Mutating a nanobody against mouse Ttpal

Our target was mouse alpha-tocopherol transfer protein-like (Ttpal): MSEESDSLRTSPSVASLSENELPLPPPDPPGYVCSLTEDLVTKAREELQEKPEWRLRDVQALRDMVRKEYPYLSTSLDDAFLLRFLRARKFDYDRALQLLVNYHGCRRSWPEVFSNLRPSALKDVLNSGFLTVLPHTDPRGCHVLCIRPDRWIPSNYPITENIRAVYLTLEKLIQSEETQVNGIVILADYKGVSLSKASHFGPFIAKKVIGILQDGFPIRIKAVHIVNEPRIFKGIFAIIKPFLKEKIANRFFLHGSDLNSLHTNLPRNILPKEYGGTAGELDTASWNAVLLASEEDFVKEFCQPMPACDNLLGQPLLPEGLISDAQCDDSMRAMKSQLYSCY

Our starting nanobody, numbered sequentially along its chain, was: QVQLQESGGGLVQPGGSLRLSCAASGFTFSSYAMSWVRQAPGEGREWVSIISWSGGSTYYADSVKGRFTIARDNVKNTLYLLMDSLKSDDTAVYYCAKGYDEETYYGFDYWGQGTQVTVSS

Modelled complex:
Amino acid sequence: MSEESDSLRTSPSVASLSENELPLPPPDPPGYVCSLTEDLVTKAREELQEKPEWRLRDVQALRDMVRKEYPYLSTSLDDAFLLRFLRARKFDYDRALQLLVNYHGCRRSWPEVFSNLRPSALKDVLNSGFLTVLPHTDPRGCHVLCIRPDRWIPSNYPITENIRAVYLTLEKLIQSEETQVNGIVILADYKGVSLSKASHFGPFIAKKVIGILQDGFPIRIKAVHIVNEPRIFKGIFAIIKPFLKEKIANRFFLHGSDLNSLHTNLPRNILPKEYGGTAGELDTASWNAVLLASEEDFVKEFCQPMPACDNLLGQPLLPEGLISDAQCDDSMRAMKSQLYSCY
Amino acid sequence: QVQLQESGGGLVQPGGSLRLSCAASGFTFSSYAMSWVRQAPGEGREWVSIISWSGGSTYYADSVKGRFTIARDNVKNTLYLLMDSLKSDDTAVYYCAKGYDEETYYGFDYWGQGTQVTVSS
């Protein structure tokens, strides 16, 4: 188990324990080097309560909580990794810890989605064009994740492959500090979606996916833009809406075929021509290449065998085991009991 | 109850300048992102600029970047758009729009009636 609360285990070889004894210029900071621009530092301070002068102390506080409360949880304790969770929960330590625990619990409880999660395992989805990230961020710095259910043919691969591609993409996007601060925007094109195809995304799968996005993944979703939705979509959305937190539900914007409504939020110069934009035709190959180039990183981080102790949490935190912000204290107590039984 | 009142539009020659104002009432102005959106005759609406609740973050459409400046006064509950180097294709009705909350820069729940800007020689 990790004993590294005071260790710089992934840090460069900078090793001074007492900088007062070193008259030379200070070495590079251990572990984390902030890549945020001045504007993003201001945004993170005002929106996320991230104070650059306290950032590493806040990360250390979260690390200490993980070691104390979950000593046998198999997780990275790197500064950059933990910082994602602090940012996603506005530097609220208890909620960041809960999100971290849920993140790992989700991945253990849904192996159909999270086992062997790497780009090369998902070529059918990637080649279908079901999902891509637009090549330009919007003026607010958000990546636009474009989802096209019409590209999915159910007889070619199961819906869980689409879900795997979404989480693979989200894992890649949250590596960017800019994305951790700005969040992402989703553009979902429902052209041609039938009730038959929509029924594959039933209430149980919807509850799991939405629960992970809200309480088990360190990402900030700023808006969901729905375009070309069929008349039946409002009925479909009504079935999904009970699983959404109110704040997230209010970020769904249904534009229908009215591209002018979409353009009030997403400027045409970052949109492909399929959505009334001037950025050329929709490009799925560039994002696929970005994912495939990251193959080794995904294999290293997400395709290793799990330690047996982590497997003793067994019961998924999602959706029936997901610890929401409102349920934090009781669920945390039950999880600690399970972890200690591994000893 | 939420009211947004734009003013400051008018006729100006190319290369000229204007300052638009938007007086806000009926909500806690300092808790929301605020935006300018414009609509040219016969065209759809085009997002122009947005400013964070504190004024610490500002964003611009590429078509106006470097020429327009968004600002806010949270004491006076007023949003501004300073427009310089105006071009004929800046001719539009300019709307003030209120964001849904302080965390997102997308979606607008209240709009003003607009103020006309005409750039013509």

Every structure and outcome here came from comparing computer predictions, and none was measured.

We began with I50V+S52T in the binder's CDR2, where I50 only grazed target R140 and S52 only grazed target E46. This variant was predicted to bind worse, so we kept the starting design. V50 rested against target R140, while T52 brushed target E46 and E47, and the binder's W47 lost contact with target P267. That loss may have mattered, but this candidate could not separate the two mutations.

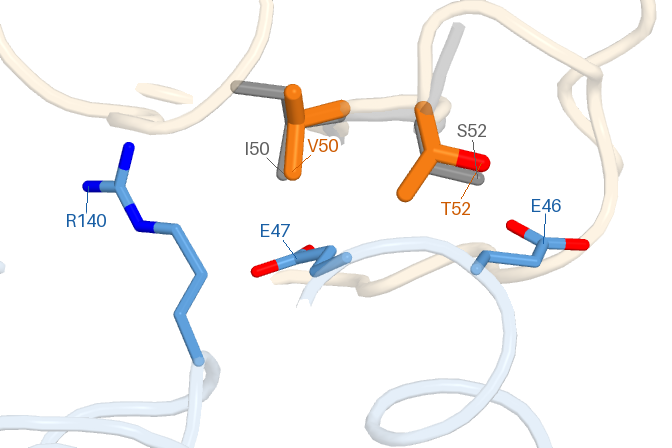
I50V+S52T beside target E46, E47 and R140, with old side chains in gray, new ones in orange and target residues in blue. Only one of the repeated predictions is pictured each time, with dashes for its possible hydrogen bonds; the discussion ignores those that don't recur across predictions.

Next came A61V+E102S, in the framework and CDR3 respectively. Neither old residue had a steady contact with the target. The change helped predicted binding, and this became the best design so far. V61 now lay against target P267, while S102 still had no steady partner. Binder I50 also settled against target R140, and binder Y106 against target L266. A larger nonpolar side chain reaching a proline was a plausible explanation, although removing the glutamate could also have contributed.

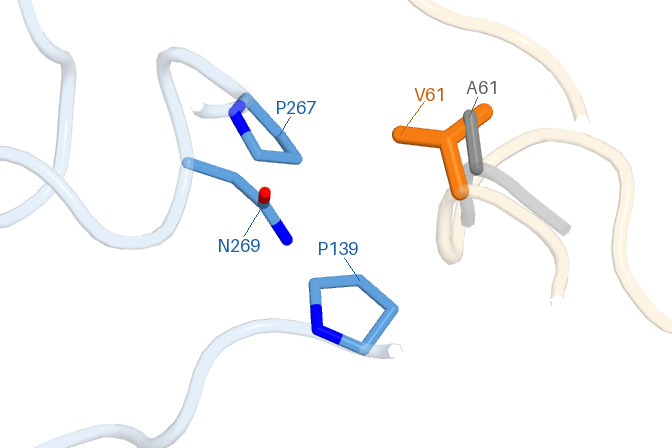
A61V with target P139, P267 and N269.

On that background, S102D put an acid in place of the unengaged CDR3 serine. The result was a loss in predicted affinity, and the serine stayed. D102 formed a salt bridge with target K247, and framework R45 took over from V37 against target T264. However, binder Y105 and Y106 lost their packing with target K43 and L266, respectively. The new charge pair apparently did not make up for the looser fit nearby.

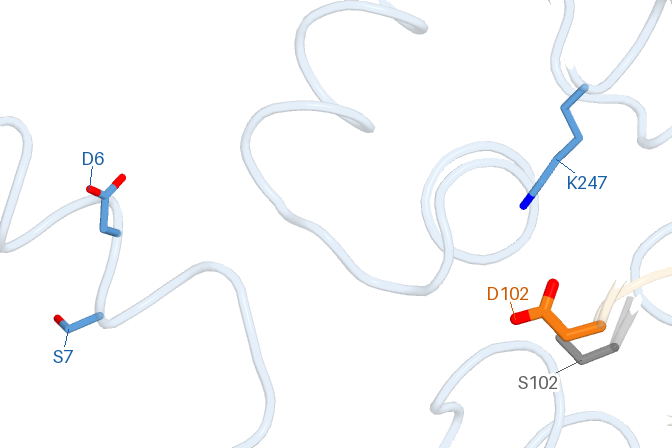
S102D with target D6, S7 and K247.

Y105D+Y106M replaced two CDR3 tyrosines. Y105 had hydrogen-bonded to target E47 and lain against K43 and R140. Y106 had hydrogen-bonded to target D138 while nestling among R140, C142, V185, K222, A223 and L266. Computed binding was far weaker, and the pair was dropped. The binder shifted, with D105 forming salt bridges to target K222 and R251, and M106 touching only target R140 and N265. Most likely, a short acid and a flexible methionine could not replace rings that supplied both broad packing and hydrogen bonds.

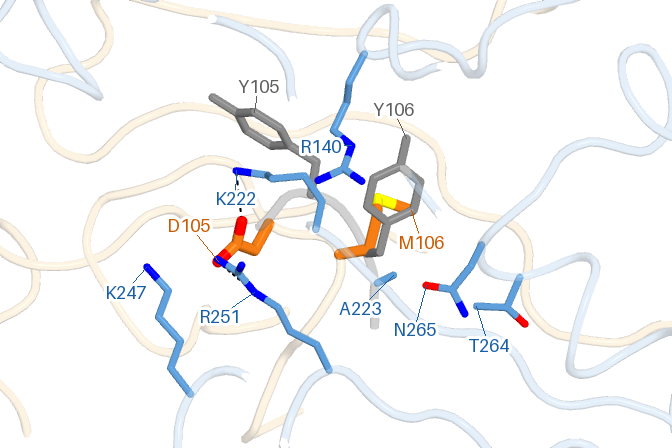
Y105D+Y106M with target R140, K222, A223, K247, R251, T264 and N265.

F108Y added a hydroxyl to a CDR3 ring that leaned on target T264. With this mutation, binding was expected to be about the same, so we kept phenylalanine. Y108 held the contact and added a hydrogen bond to the backbone of target T264, while binder Y105 and Y106 each lost some packing. The gains and losses may simply have cancelled.

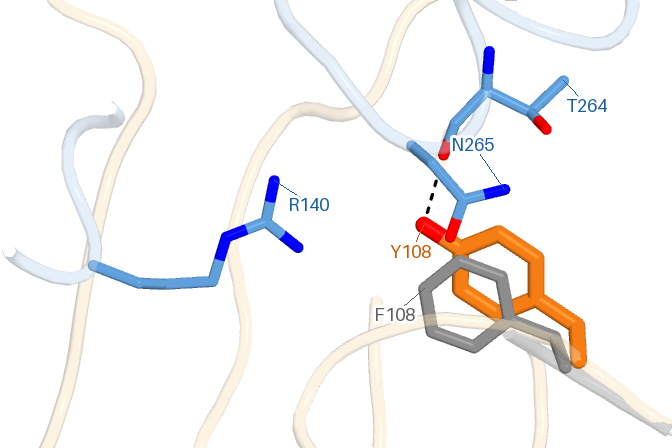
F108Y with target R140, T264 and N265.

T104S removed a methyl group from a CDR3 residue that hydrogen-bonded to the backbone of target K222. The modelled interface bound about as well as before, and the mutation was not kept. S104 lost that bond and only skimmed target K222 and R251, while framework R45 and W47 gained backbone hydrogen bonds with target T264. The threonine's bond therefore seemed either modest in value or readily offset.

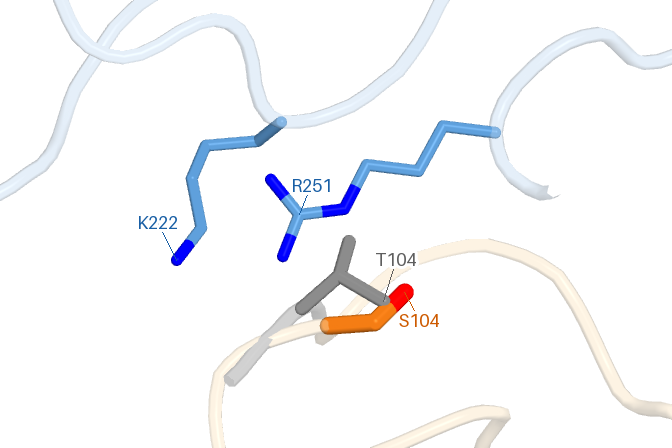
T104S with target K222 and R251.

G56S+S102D paired the aspartate we saw earlier with a CDR2 mutation. G56 had lightly touched target T42 and E46, and S102 had no steady partner. The change slightly helped predicted binding, making this the best design so far. S56 hydrogen-bonded to target E46, whereas D102 now merely brushed target E47. Since S102D alone had ranked worse, the benefit here pointed to G56S, probably through its hydroxyl meeting that acidic helix residue.

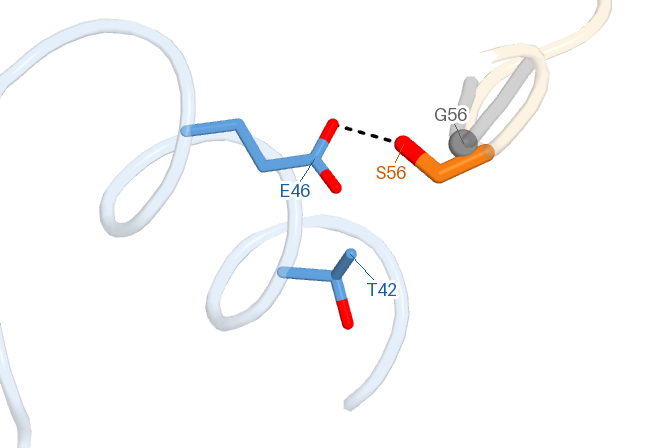
G56S with target T42 and E46.

From there came S57D+F108T. In CDR2, S57 had grazed target K43, and in CDR3, F108 had rested on target T264. This candidate showed a large loss in predicted affinity and was set aside. The binder could not be placed reliably, so there were no new contacts to interpret. An aspartate near target E47 might have been repelled, or the loss of the aromatic ring might have been costly, but both were guesses.

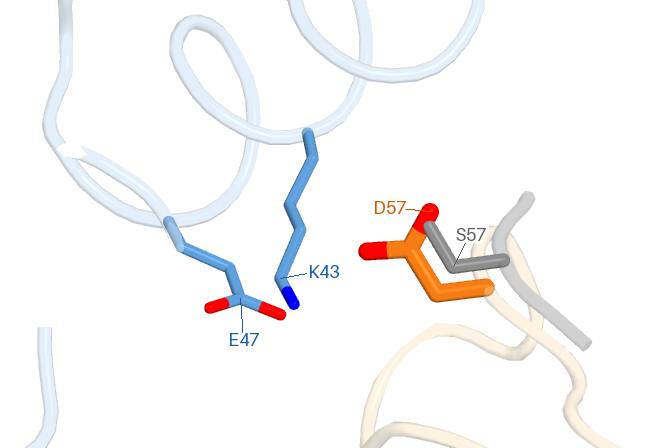
S57D with target K43 and E47.

I50V+S56G+Y100W involved both CDR2 and CDR3. I50 had lain against target R140, S56 had hydrogen-bonded to target E46, and Y100 had rested on target F253. Computed binding was slightly tighter, and all three mutations were carried forward. V50 kept the contact with target R140, and G56 gave up the hydrogen bond. W100 still met target F253, while also touching N250 and hydrogen-bonding to its backbone. The larger ring was a tempting explanation, but this comparison could not assign the credit.

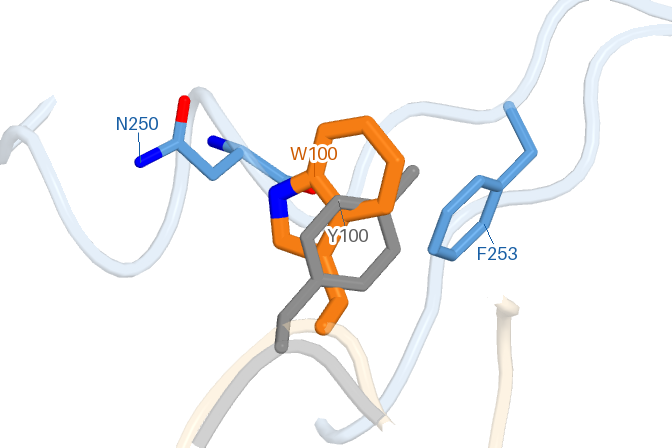
Y100W with target N250 and F253.

Y59E+E103Y put an acid into CDR2 and took one out of CDR3. Y59 had lain against target R140, while E103 had formed salt bridges with target K90, K247 and R251. These mutations were expected to make binding far weaker, and neither was kept. No trustworthy arrangement of the complex emerged. Removing a negative charge from among those basic residues was a likely cause, though losing the ring at binder position 59 may have added to it.

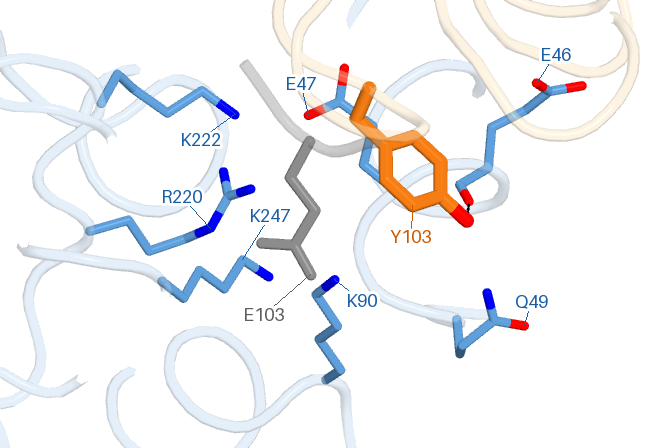
E103Y with nearby target residues, including K90, R220, K222 and K247.

In G56M+F108L, the glycine had been skimming target T42 and E46, and the phenylalanine had been leaning on target T264. This variant was predicted to bind far worse and was discarded. M56 reached target T42, L108 still touched T264, and CDR2 gained hydrogen bonds to target E46. In the framework, however, R45 and W47 lost their backbone hydrogen bonds with target T264, and V61 left target P267. Perhaps CDR2 engaged at the framework's expense, though either mutation could have been responsible.

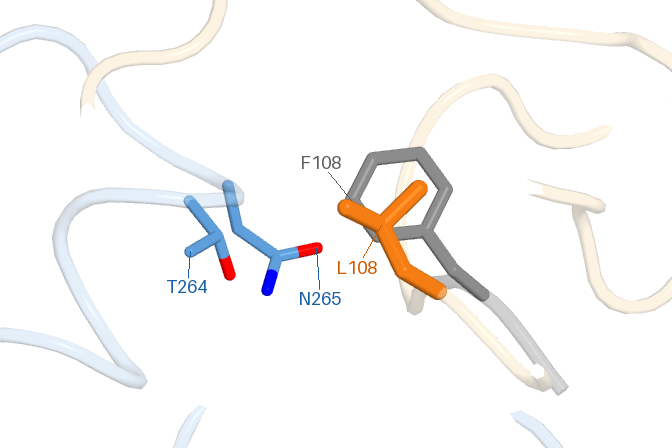
F108L with target T264 and N265.

W100Y+D102S brought back two earlier CDR3 residues. W100 had engaged target N250 and F253, while D102 had no steady contact. The change slightly helped predicted binding, giving a new best design so far. Y100 touched only target F253, and S102 remained unengaged, so the contacts did not explain the gain. They did suggest that the tryptophan's extra hydrogen bond was dispensable.

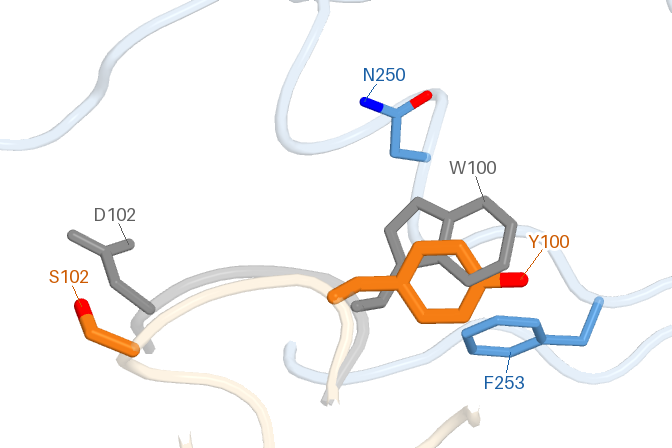
W100Y+D102S with target N250 and F253.

Y100G+E103R+G107F altered three CDR3 positions. Y100 had rested on target F253, E103 had paired with target K90, K247 and R251, and the backbone of G107 had hydrogen-bonded to target N265. The result was a large loss in predicted affinity, and the candidate was dropped. Its placement was too uncertain to read contacts from. An arginine facing positive charges, a missing ring and a bulky replacement for glycine could each have disrupted the loop's fit.

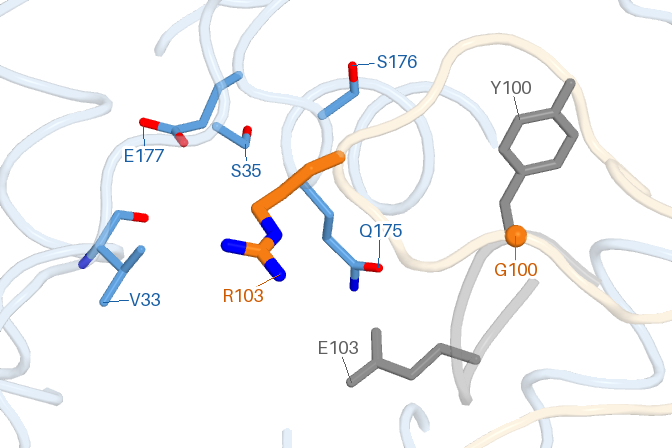
Y100G+E103R, with the old binder laid onto the new pose, beside target V33, S35, Q175, S176 and E177.

Y106W enlarged the CDR3 ring that hydrogen-bonded to target D138 and sat in the pocket around C142, V185 and A223. Computed binding was weaker, so the tyrosine stayed. W106 kept most of the packing and reached target H225 and N265, but it lost the bond to D138 and the contact with L266. Even new salt bridges from binder E103 to target R220 and K222 did not compensate. The pocket seemed to prefer the size and hydroxyl of tyrosine.

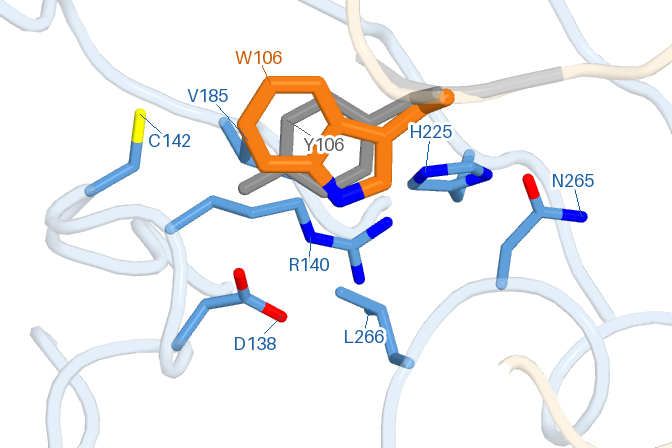
Y106W with target D138, R140, C142, V185, H225, N265 and L266.

The best design overall carried I50V+A61V+E102S and was predicted to bind far better than the start. It differed from the A61V+E102S candidate only by I50V, so valine was favored on that background. That cast suspicion on S52T in our first candidate, although the background there was different.

The resulting sequence was: QVQLQESGGGLVQPGGSLRLSCAASGFTFSSYAMSWVRQAPGEGREWVSVISWSGGSTYYVDSVKGRFTIARDNVKNTLYLLMDSLKSDDTAVYYCAKGYDSETYYGFDYWGQGTQVTVSS

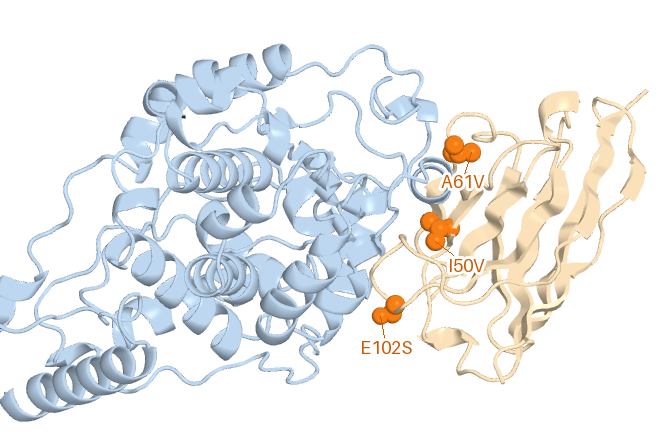
The whole final complex, with the target in pale blue, the binder in pale orange and the side chains of I50V+A61V+E102S as orange spheres.

So what did this target want from a binder? In CDR3, the predictions favored tyrosine at 106, filling a largely nonpolar pocket and bonding to target D138. They also favored tyrosine at 105, bonding to target E47, and glutamate at 103, facing target K90, K247 and R251, though these were only changed alongside other positions. An aromatic ring at 100 covered target F253, and phenylalanine or tyrosine at 108 suited target T264. Binder D101, which was never varied, paired with target R251.

Outside that loop, the predictions favored valine at 50 beside target R140 and, together with serine at 102, valine at 61 against target P267. Binder W47 and Y59 added packing around target R140, and position 56 accepted glycine or serine. The predictions argued against enlarging the ring at 106, and against combinations that removed the interface's aromatic rings or the acid at 103. An added salt bridge or hydrogen bond was no guarantee of tighter predicted binding when existing packing was lost along the way.